Scientist: The target is an archaeal methyltransferase type 11 domain-containing protein, with this sequence: MLKAIKAKELYDKTAKLYNPRYRRIQFDKYKIALHDQLLDGEILDLGSGTGLLSKFLGKRIHQVDVSKGMLLLSRGRRVQADISKLPFRANKFDYVLSFSALMNAENPEAAVKEVKRVLKPGGTFIVTYLKSFDFTDILKRHFKLIDSRDCGEDVCFILKN

The starting minibinder is: MKKALEVLFDGDFSDLLEILKKNGLDKPEQIAKIIGKPAEDKFEYIIEVFNKKNLELLKKIAKKYSELFTVIRSYPVKEN

This is the structural model for those sequences.
């Protein structure tokens, strides 16, 4: 039972990576959220899933996901970790980017606190989540809200540390 | 058969990757995945490699940098 469930989850995850419609929807989010960002320096993809953001950017970036399935290190610097307990030192990243992952966290504020810890002073947190969720109070408690954008199924926030 | 080495390491994930790269253990065919979490003032990693050859290289790296690594255990990883 557990093995069959794991194999199905891995297969379903990789099938999404190769689905042209799913990829287009995700890339459109990235364009809306990131079009005016330099994205230089150290970048973390928080809740990276199958690594589509790294592919979109054409960069080897740090990637964290809670996923228990097989992680493809060939797609950059990937580590499996709880996003509320990141294996990085404080003040490490210029950008933390998180697309459609925060609503899956068991403790979203713990994850947001970890983002604050690992971002450099003046660093940028860009986060999206489904419009049916609302994490604005948590986000504003820890970051300065710079902009909000309509990313289709998601709302997008650009925040400064 | 995949093997795992579990270590306590005095460095974050980017520090770990730099050491692995310096010592020739950074290719996709060598490492299947890395699991990480904080552990007090250090970090704990489970490093899964694809075969015994890469496990032995990883153990050599941990010994070479023994001031930074504490090896906790190694074990075979059951395939899914």
């Amino acid at each position: 039972m557990l093995k069959a469930i794991k194999a199905k989850e891995l297969y379903d995850k990789t099938a999404k990576l190769y689905n042209p419609r799913y990829r287009r929807i995700q890339f459109d989010k990235y364009k809306i959220a990131l079009h005016d960002q330099l994205l230089d320096g150290e970048i973390l993809d928080l809740g990276s899933g199958t690594g589509l953001l790294s592919k979109f950017l054409g960069k080897r970036i740090h990637q964290v996901d809670v996923s228990k399935g097989m992680l493809l290190l060939s797609r950059g610097r990937r580590v499996q970790a709880d996003i509320s307990k990141l294996p990085f030192r404080a003040n490490k990243f210029d950008y933390v980017l998180s697309f459609s992952a925060l609503m899956n966290a068991e403790n979203p504020e713990a994850a947001v606190k970890e983002v604050k810890r690992v971002l450099k002073p003046g660093g940028t947190f860009i986060v999206t989540y489904l419009k049916s969720f609302d994490f604005t109070d948590i986000l504003k408690r820890h970051f300065k809200l710079i902009d909000s954008r309509d990313c289709g199924e998601d709302v997008c926030f650009i925040l400064k540390n | 058969m995949k093997k795992a080495l579990e270590v306590l390491f005095d460095g974050d994930f980017s520090d770990l990757l730099e050491i692995l790269k310096k010592n020739g253990l950074d290719k996709p065919e060598q490492i299947a995945k890395i699991i990480g979490k904080p552990a007090e003032d250090k970090f704990e990693y489970i490093i899964e490699v694809f075969n015994k050859k890469n496990l032995e290289l990883l153990k050599k790296i941990a010994k070479k940098y023994s001031e930074l690594f504490t090896v906790i255990r190694s074990y075979p990883v059951k395939e899914n």

Colleague: Every structure and outcome here comes from computation, with nothing measured in an assay.

Scientist: Binder Lys33 lies against target Leu71 and hydrogen-bonds to Gln80, while binder Phe43 rests on target Pro87 and Phe88. Do Lys33Met and Phe43Leu disrupt association?

Colleague: Yes, severely, in the prediction, so the starting design remains the current lead. Met33 touches target Lys68, Leu71, Leu72 and Gln80 but cannot make the side-chain hydrogen bond, and Leu43 loses Phe88. Either loss could be responsible.

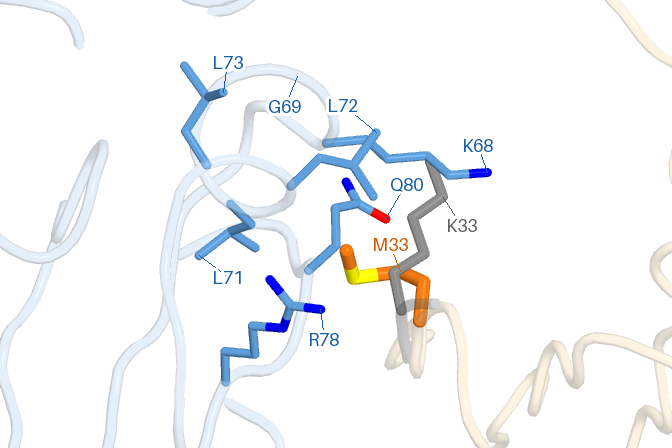
Lys33Met near target Lys68, Leu71, Leu72 and Gln80, with the old side chain gray, the new one orange and target residues blue. Only one of the repeated predictions is pictured each time, with dashes for its possible hydrogen bonds; some don't hold up in repeat predictions, and the text doesn't count them.

Scientist: Binder Lys21 has no steady target contact, and Tyr45 only grazes target Pro87. Should Lys21Glu and Tyr45Phe go into affinity maturation?

Colleague: Yes, they are predicted to boost binding, and both enter the current lead. Glu21 forms a salt bridge with target Arg60, and Phe45 settles against Pro87. Complementary charge and better nonpolar packing may both contribute.

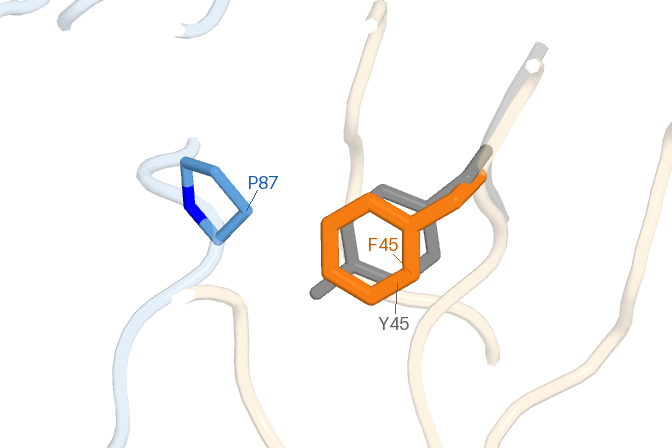
Tyr45Phe beside target Pro87.

Scientist: Take that Glu21, paired with target Arg60. Is the binder improved by Glu21Ala?

Colleague: It appears not; predicted binding worsens sharply. Ala21 has no lasting contact with the target. As this is the only mutation, it suggests that the acidic side chain matters, so Glu21 stays.

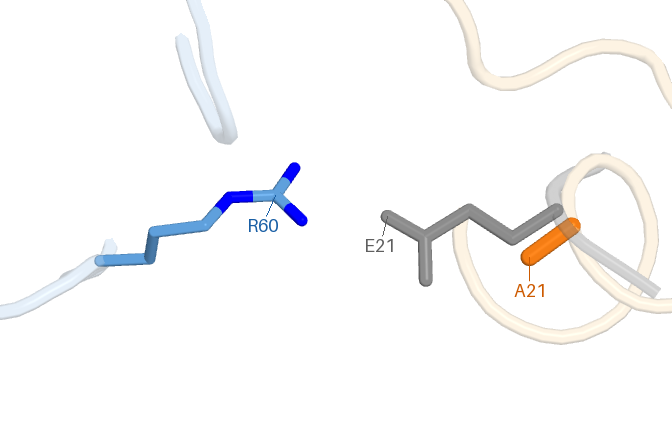
Glu21Ala beside target Arg60.

Scientist: Binder Phe13 nestles among target His62, Arg77, Arg78, Val79 and Phe88, with a backbone hydrogen bond to Pro87. Is Phe13Trp, together with Glu21Arg at the Arg60 salt bridge, favourable or unfavourable?

Colleague: Strongly unfavourable in the model. Trp13 loses His62, and Arg21 puts a positive charge beside target Arg60. Repulsion is a plausible cause, although the bulkier ring may also fit poorly.

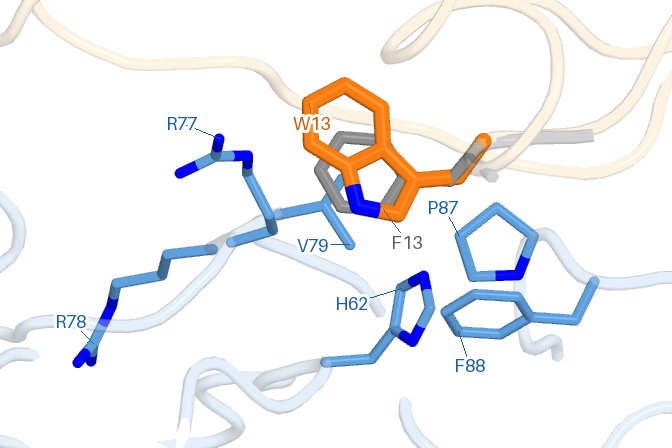
Phe13Trp among target His62, Arg77, Arg78, Val79, Pro87 and Phe88.

Scientist: Ile34 and Gly36, in the binder's second strand, both make backbone hydrogen bonds to target Gln80. Should I worry about Ile34Phe with Gly36Lys?

Colleague: Yes, binding is predicted to worsen. Phe34 keeps its backbone bond and reaches target Ala81, Lys85, Leu86 and Pro87, but Lys36 loses contact and the binder shifts. Binder Lys33 and Ile35 also let go of Gln80, so the extra bulk may upset the strand pairing.

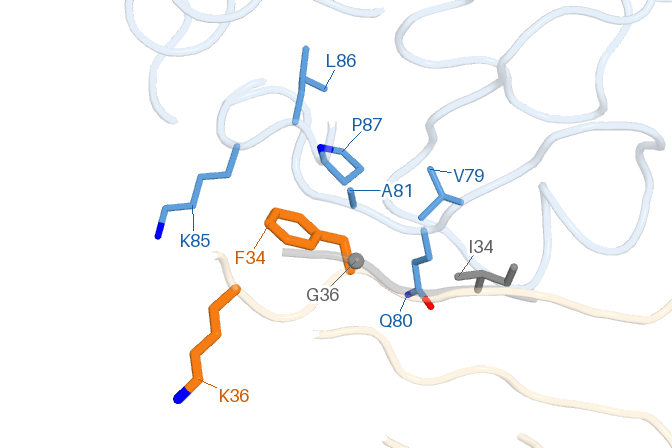
Ile34Phe and Gly36Lys near target Gln80, Ala81 and Lys85 to Pro87, with the old binder laid onto the new pose.

Scientist: Binder Ser14 hydrogen-bonds to target Lys92, and Phe43 now lies against target Pro87, Phe88 and Arg89. Are Ser14Asp and Phe43Tyr likely to make the binder stickier?

Colleague: No, it is predicted to be less sticky. Asp14 gains a salt bridge to target Lys92 and a hydrogen bond to His62, while Tyr43 bonds to the backbone of target Phe88 but leaves Arg89. The contacts don't readily explain the decline, though polar groups do pay a price for shedding water.

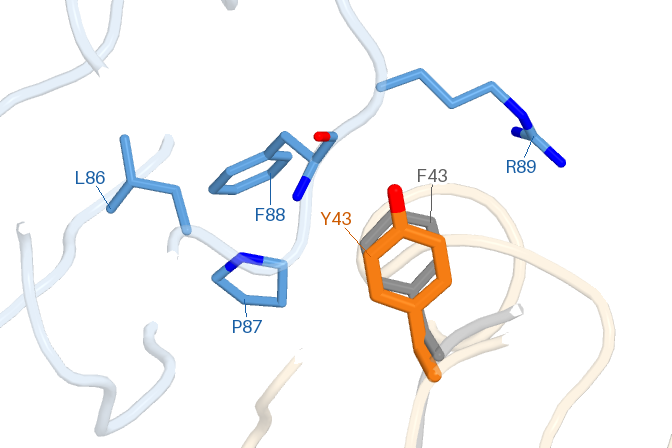
Phe43Tyr beside target Leu86, Pro87, Phe88 and Arg89.

Scientist: Back to binder Phe13, in its pocket between target His62, Arg77 to Val79 and Phe88. Does Phe13Tyr alone disrupt association?

Colleague: Yes, the computed association is weaker. Tyr13 keeps the same partners and adds a hydrogen bond to the backbone of target Arg78. Perhaps that bond doesn't repay the cost of burying a hydroxyl, but the contacts leave the reason open.

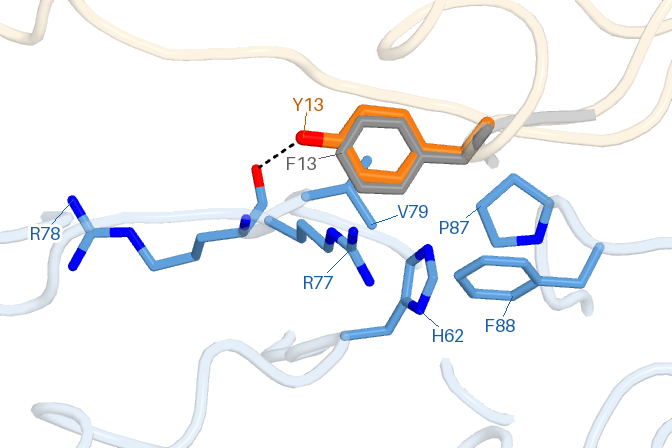
Phe13Tyr among target His62, Arg77, Arg78, Val79, Pro87 and Phe88.

Scientist: Binder Ser14 still has its hydrogen bond to target Lys92. Should Ser14Phe go into affinity maturation?

Colleague: No, it is predicted to undermine binding badly. The candidate finds no reliable binding position, so its contacts can't be read. A large ring may simply not fit where the small, polar serine sits.

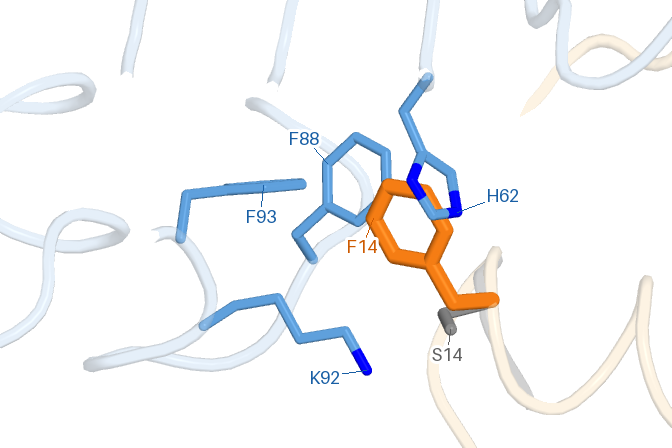
Ser14Phe near target His62, Phe88, Lys92 and Phe93, with the variant laid onto the earlier design's pose.

Scientist: Binder Glu21 pairs with target Arg60, and Ile35 leans on target Gln80. Is the binder improved by Glu21Asp with Ile35Thr?

Colleague: It appears not; predicted binding hardly changes, and the current lead stands. Asp21 only brushes Arg60, and Thr35 skims target Val79 and Gln80. Negative charge near Arg60 may matter more than a close salt bridge, though a new bridge from binder Asp12 to target Lys92 could be compensating.

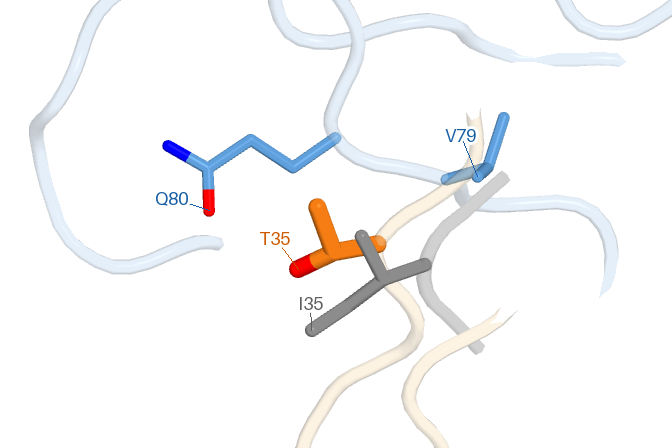
Ile35Thr beside target Val79 and Gln80.

Scientist: Binder Asp12 sits against target Phe88 and Arg89, hydrogen-bonding to the latter's backbone, and Phe43 covers target Pro87 to Arg89. Is Asp12Glu with Phe43Leu favourable or unfavourable?

Colleague: Unfavourable, by prediction. Glu12 keeps the hydrogen bond but leaves Phe88, and Leu43 leaves Arg89. Binder Phe13 and Phe45 also lose their links to Pro87, suggesting a looser hold on this whole target loop.

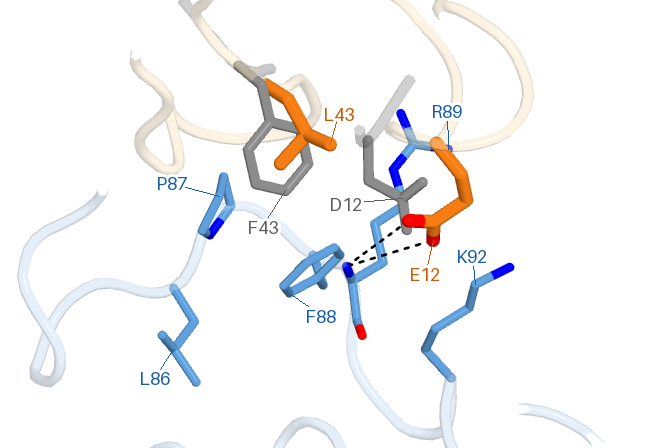
Asp12Glu and Phe43Leu beside target Leu86 to Arg89 and Lys92.

Scientist: Suppose Asp12Glu, at target Phe88 and Arg89, comes with Ile35Val, at target Gln80. Should I be worried?

Colleague: Yes, binding is expected to worsen. Val35 still touches Gln80, and Glu12 forms salt bridges with target Arg89 and Lys92 but gives up the backbone hydrogen bond. Both Glu12 candidates decline, which hints that the shorter aspartate fits better, though neither isolates it.

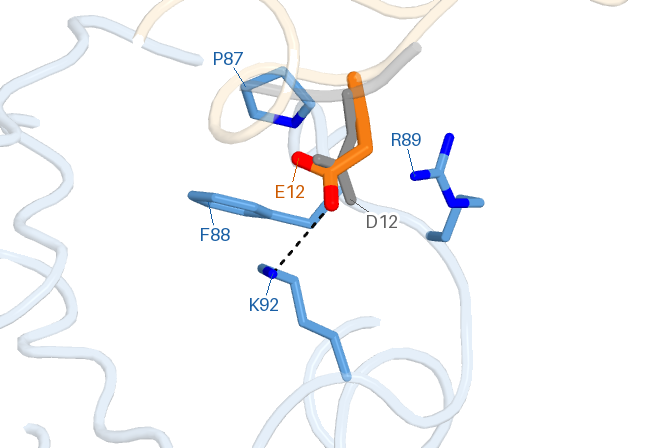
Asp12Glu beside target Pro87, Phe88, Arg89 and Lys92.

Scientist: Leu17, on the binder's first helix, rests against target Arg77. Is Leu17Ala likely to make the binder stickier?

Colleague: Yes, it is predicted to be stickier, and Ala17 joins the current lead. Alanine still touches Arg77, binder Glu21 gains a salt bridge to that arginine, and binder Ser14 meets target His62. The smaller side chain probably lets the helix settle in, outweighing the loss of binder Lys33's hydrogen bond to target Gln80.

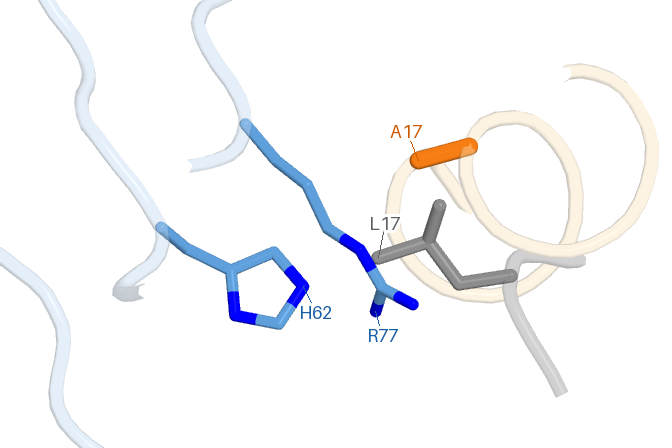
Leu17Ala beside target His62 and Arg77.

Scientist: Binder Asp10 makes only glancing contact with target Arg89, as Lys33 now does with target Lys68 and Gln80. Do Asp10Lys and Lys33Asn disrupt association?

Colleague: No, association is promoted in the prediction, and both are carried forward. Asn33 lies against Lys68 and restores the hydrogen bond to Gln80, while binder Glu48 pairs with Lys68. Lys10 has no steady partner. Removing a positive charge near Lys68 could help, but the mutations aren't separated.

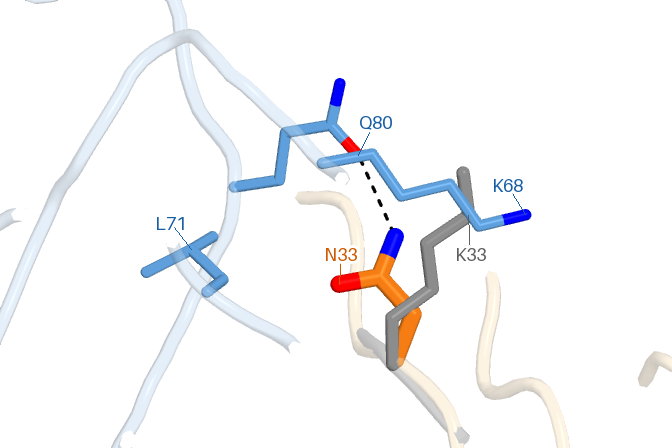
Lys33Asn beside target Lys68, Leu71 and Gln80.

Scientist: Binder Ile31 scarcely reaches target Arg78, and Pro38 sits against target Lys85. Should Ile31Trp and Pro38Gln go into affinity maturation?

Colleague: They are optional; predicted binding is about the same, so the current lead stays. Trp31 lies on Arg78, and Gln38 keeps Lys85 while hydrogen-bonding to target Glu114 and the Leu86 backbone. These contacts may be too peripheral to add much.

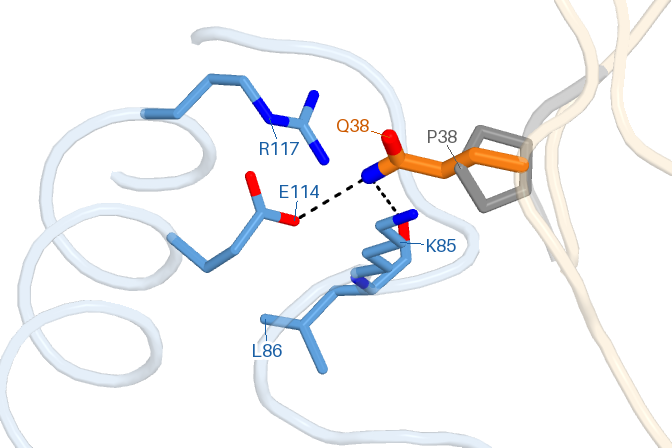
Pro38Gln near target Lys85, Leu86, Glu114 and Arg117.

Scientist: Binder Phe13 still spans target His62, Arg77 to Val79 and Phe88. Is the binder improved by Phe13Ile?

Colleague: It appears not; modelled binding falls steeply. Ile13 touches target Val79, Pro87 and Phe88 but loses His62, Arg77 and Arg78. Being hydrophobic seems insufficient without the reach of the flat ring.

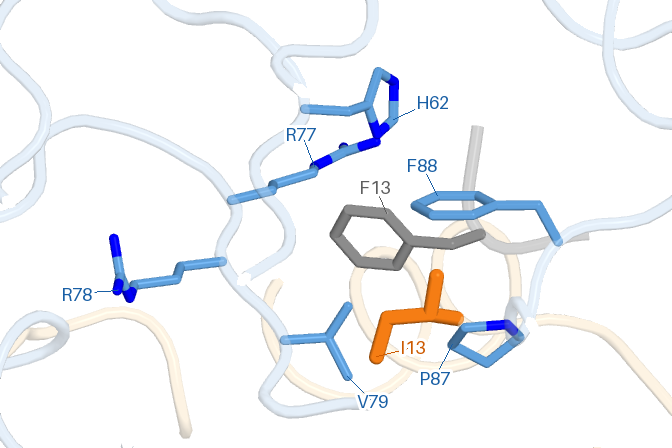
Phe13Ile among target His62, Arg77, Arg78, Val79, Pro87 and Phe88.

Scientist: Binder Asp12 now has a salt bridge to target Arg89 as well as the bond to its backbone, and Ala32 just grazes target Leu72 and Arg78. Is Asp12Ile with Ala32Gln favourable or unfavourable?

Colleague: Very unfavourable, as computed. Ile12 lies against target Phe88, Arg89 and Lys92 without either polar interaction, and Gln32 meets target Lys68. Losing the acid beside a basic loop is a likely cause, though Gln32 could contribute.

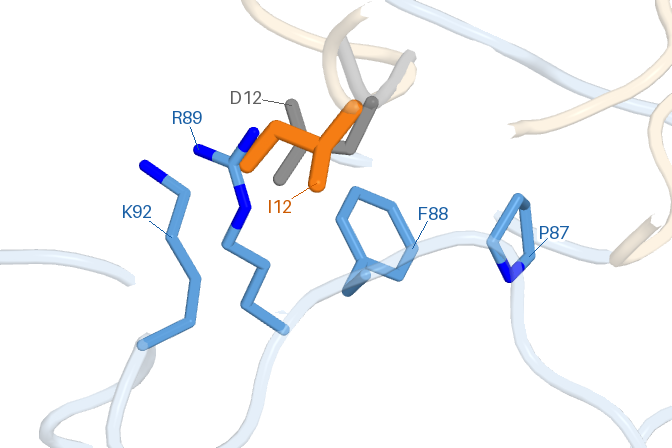
Asp12Ile near target Pro87, Phe88, Arg89 and Lys92, with the old binder laid onto the new pose.

Scientist: Binder Phe43 rests on target Pro87 and Phe88, and Glu48 pairs with target Lys68. Should I worry about Phe43Leu with Glu48Lys?

Colleague: Yes, predicted binding is far worse, with no trustworthy arrangement of the complex. Lys48 would presumably repel Lys68, and Leu43 would cover less of the target loop, but there are no dependable contacts to check.

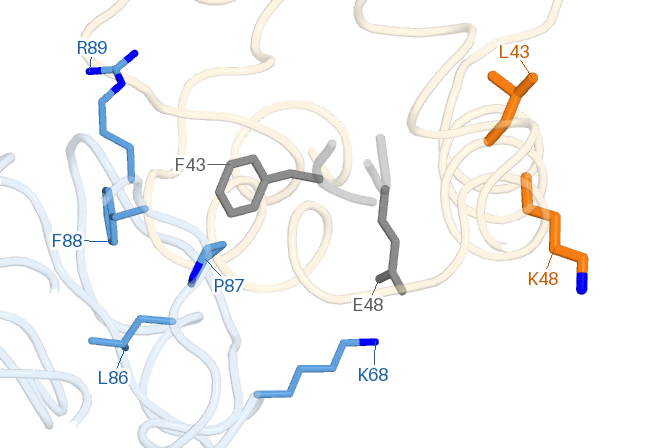
Phe43Leu and Glu48Lys near target Lys68 and Leu86 to Arg89, with the variant laid onto the earlier design's pose.

Scientist: Binder Phe13 in its pocket and Phe43 beside target Pro87 both touch target Phe88. Are Phe13Leu and Phe43Leu likely to make the binder stickier?

Colleague: No, it is expected to be much less sticky. Leu13 keeps only target Val79 and Phe88, and Leu43 only Pro87. The smaller side chains probably leave this hydrophobic patch underfilled.

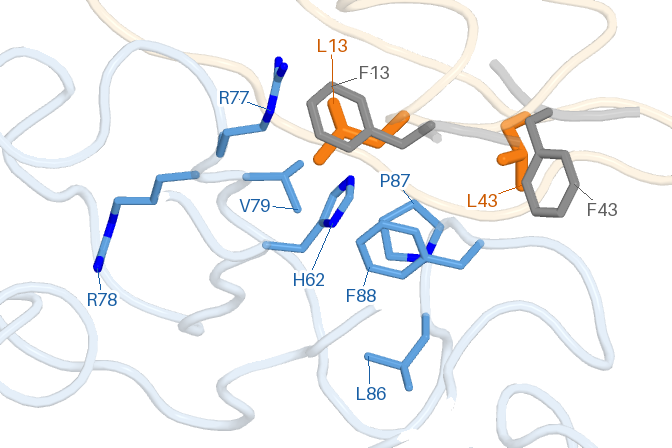
Phe13Leu and Phe43Leu near target His62, Arg77 to Val79 and Leu86 to Phe88.

Scientist: Which design is best overall?

Colleague: The current lead, carrying Asp10Lys, Leu17Ala, Lys21Glu, Lys33Asn and Tyr45Phe. It is predicted to bind far better than the start, with a confidently modelled interface. Its sequence is: MKKALEVLFKGDFSDLAEILEKNGLDKPEQIANIIGKPAEDKFEFIIEVFNKKNLELLKKIAKKYSELFTVIRSYPVKEN

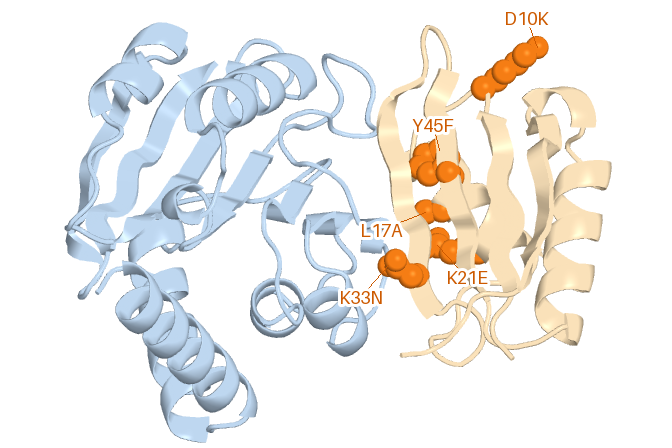
The whole final complex, with the target pale blue, the binder pale orange and side chains that differ from the start as orange spheres.

Scientist: So what does this target want from a binder?

Colleague: The predictions favor phenylalanine at binder position 13, filling the pocket between target His62, Arg77 to Val79 and Phe88, with Phe43 and Phe45 against target Pro87. Around that core they favor acids facing the target's basic residues: Asp12 at Arg89, Glu21 at Arg60 and Arg77, and probably Glu48 at Lys68. Small side chains suit binder positions 14 and 17, while Asn33 and the backbone of Ile34 and Gly36 hold target Gln80.

They disfavor replacing Phe13, putting bulk at binder position 14, and removing the acid at 21. Less certainly, since these come in combinations, they disfavor replacing Asp12 or Phe43, enlarging positions 34 and 36, and placing positive charge at 21 or 48. Added hydrogen bonds alone are no guarantee of better predicted binding.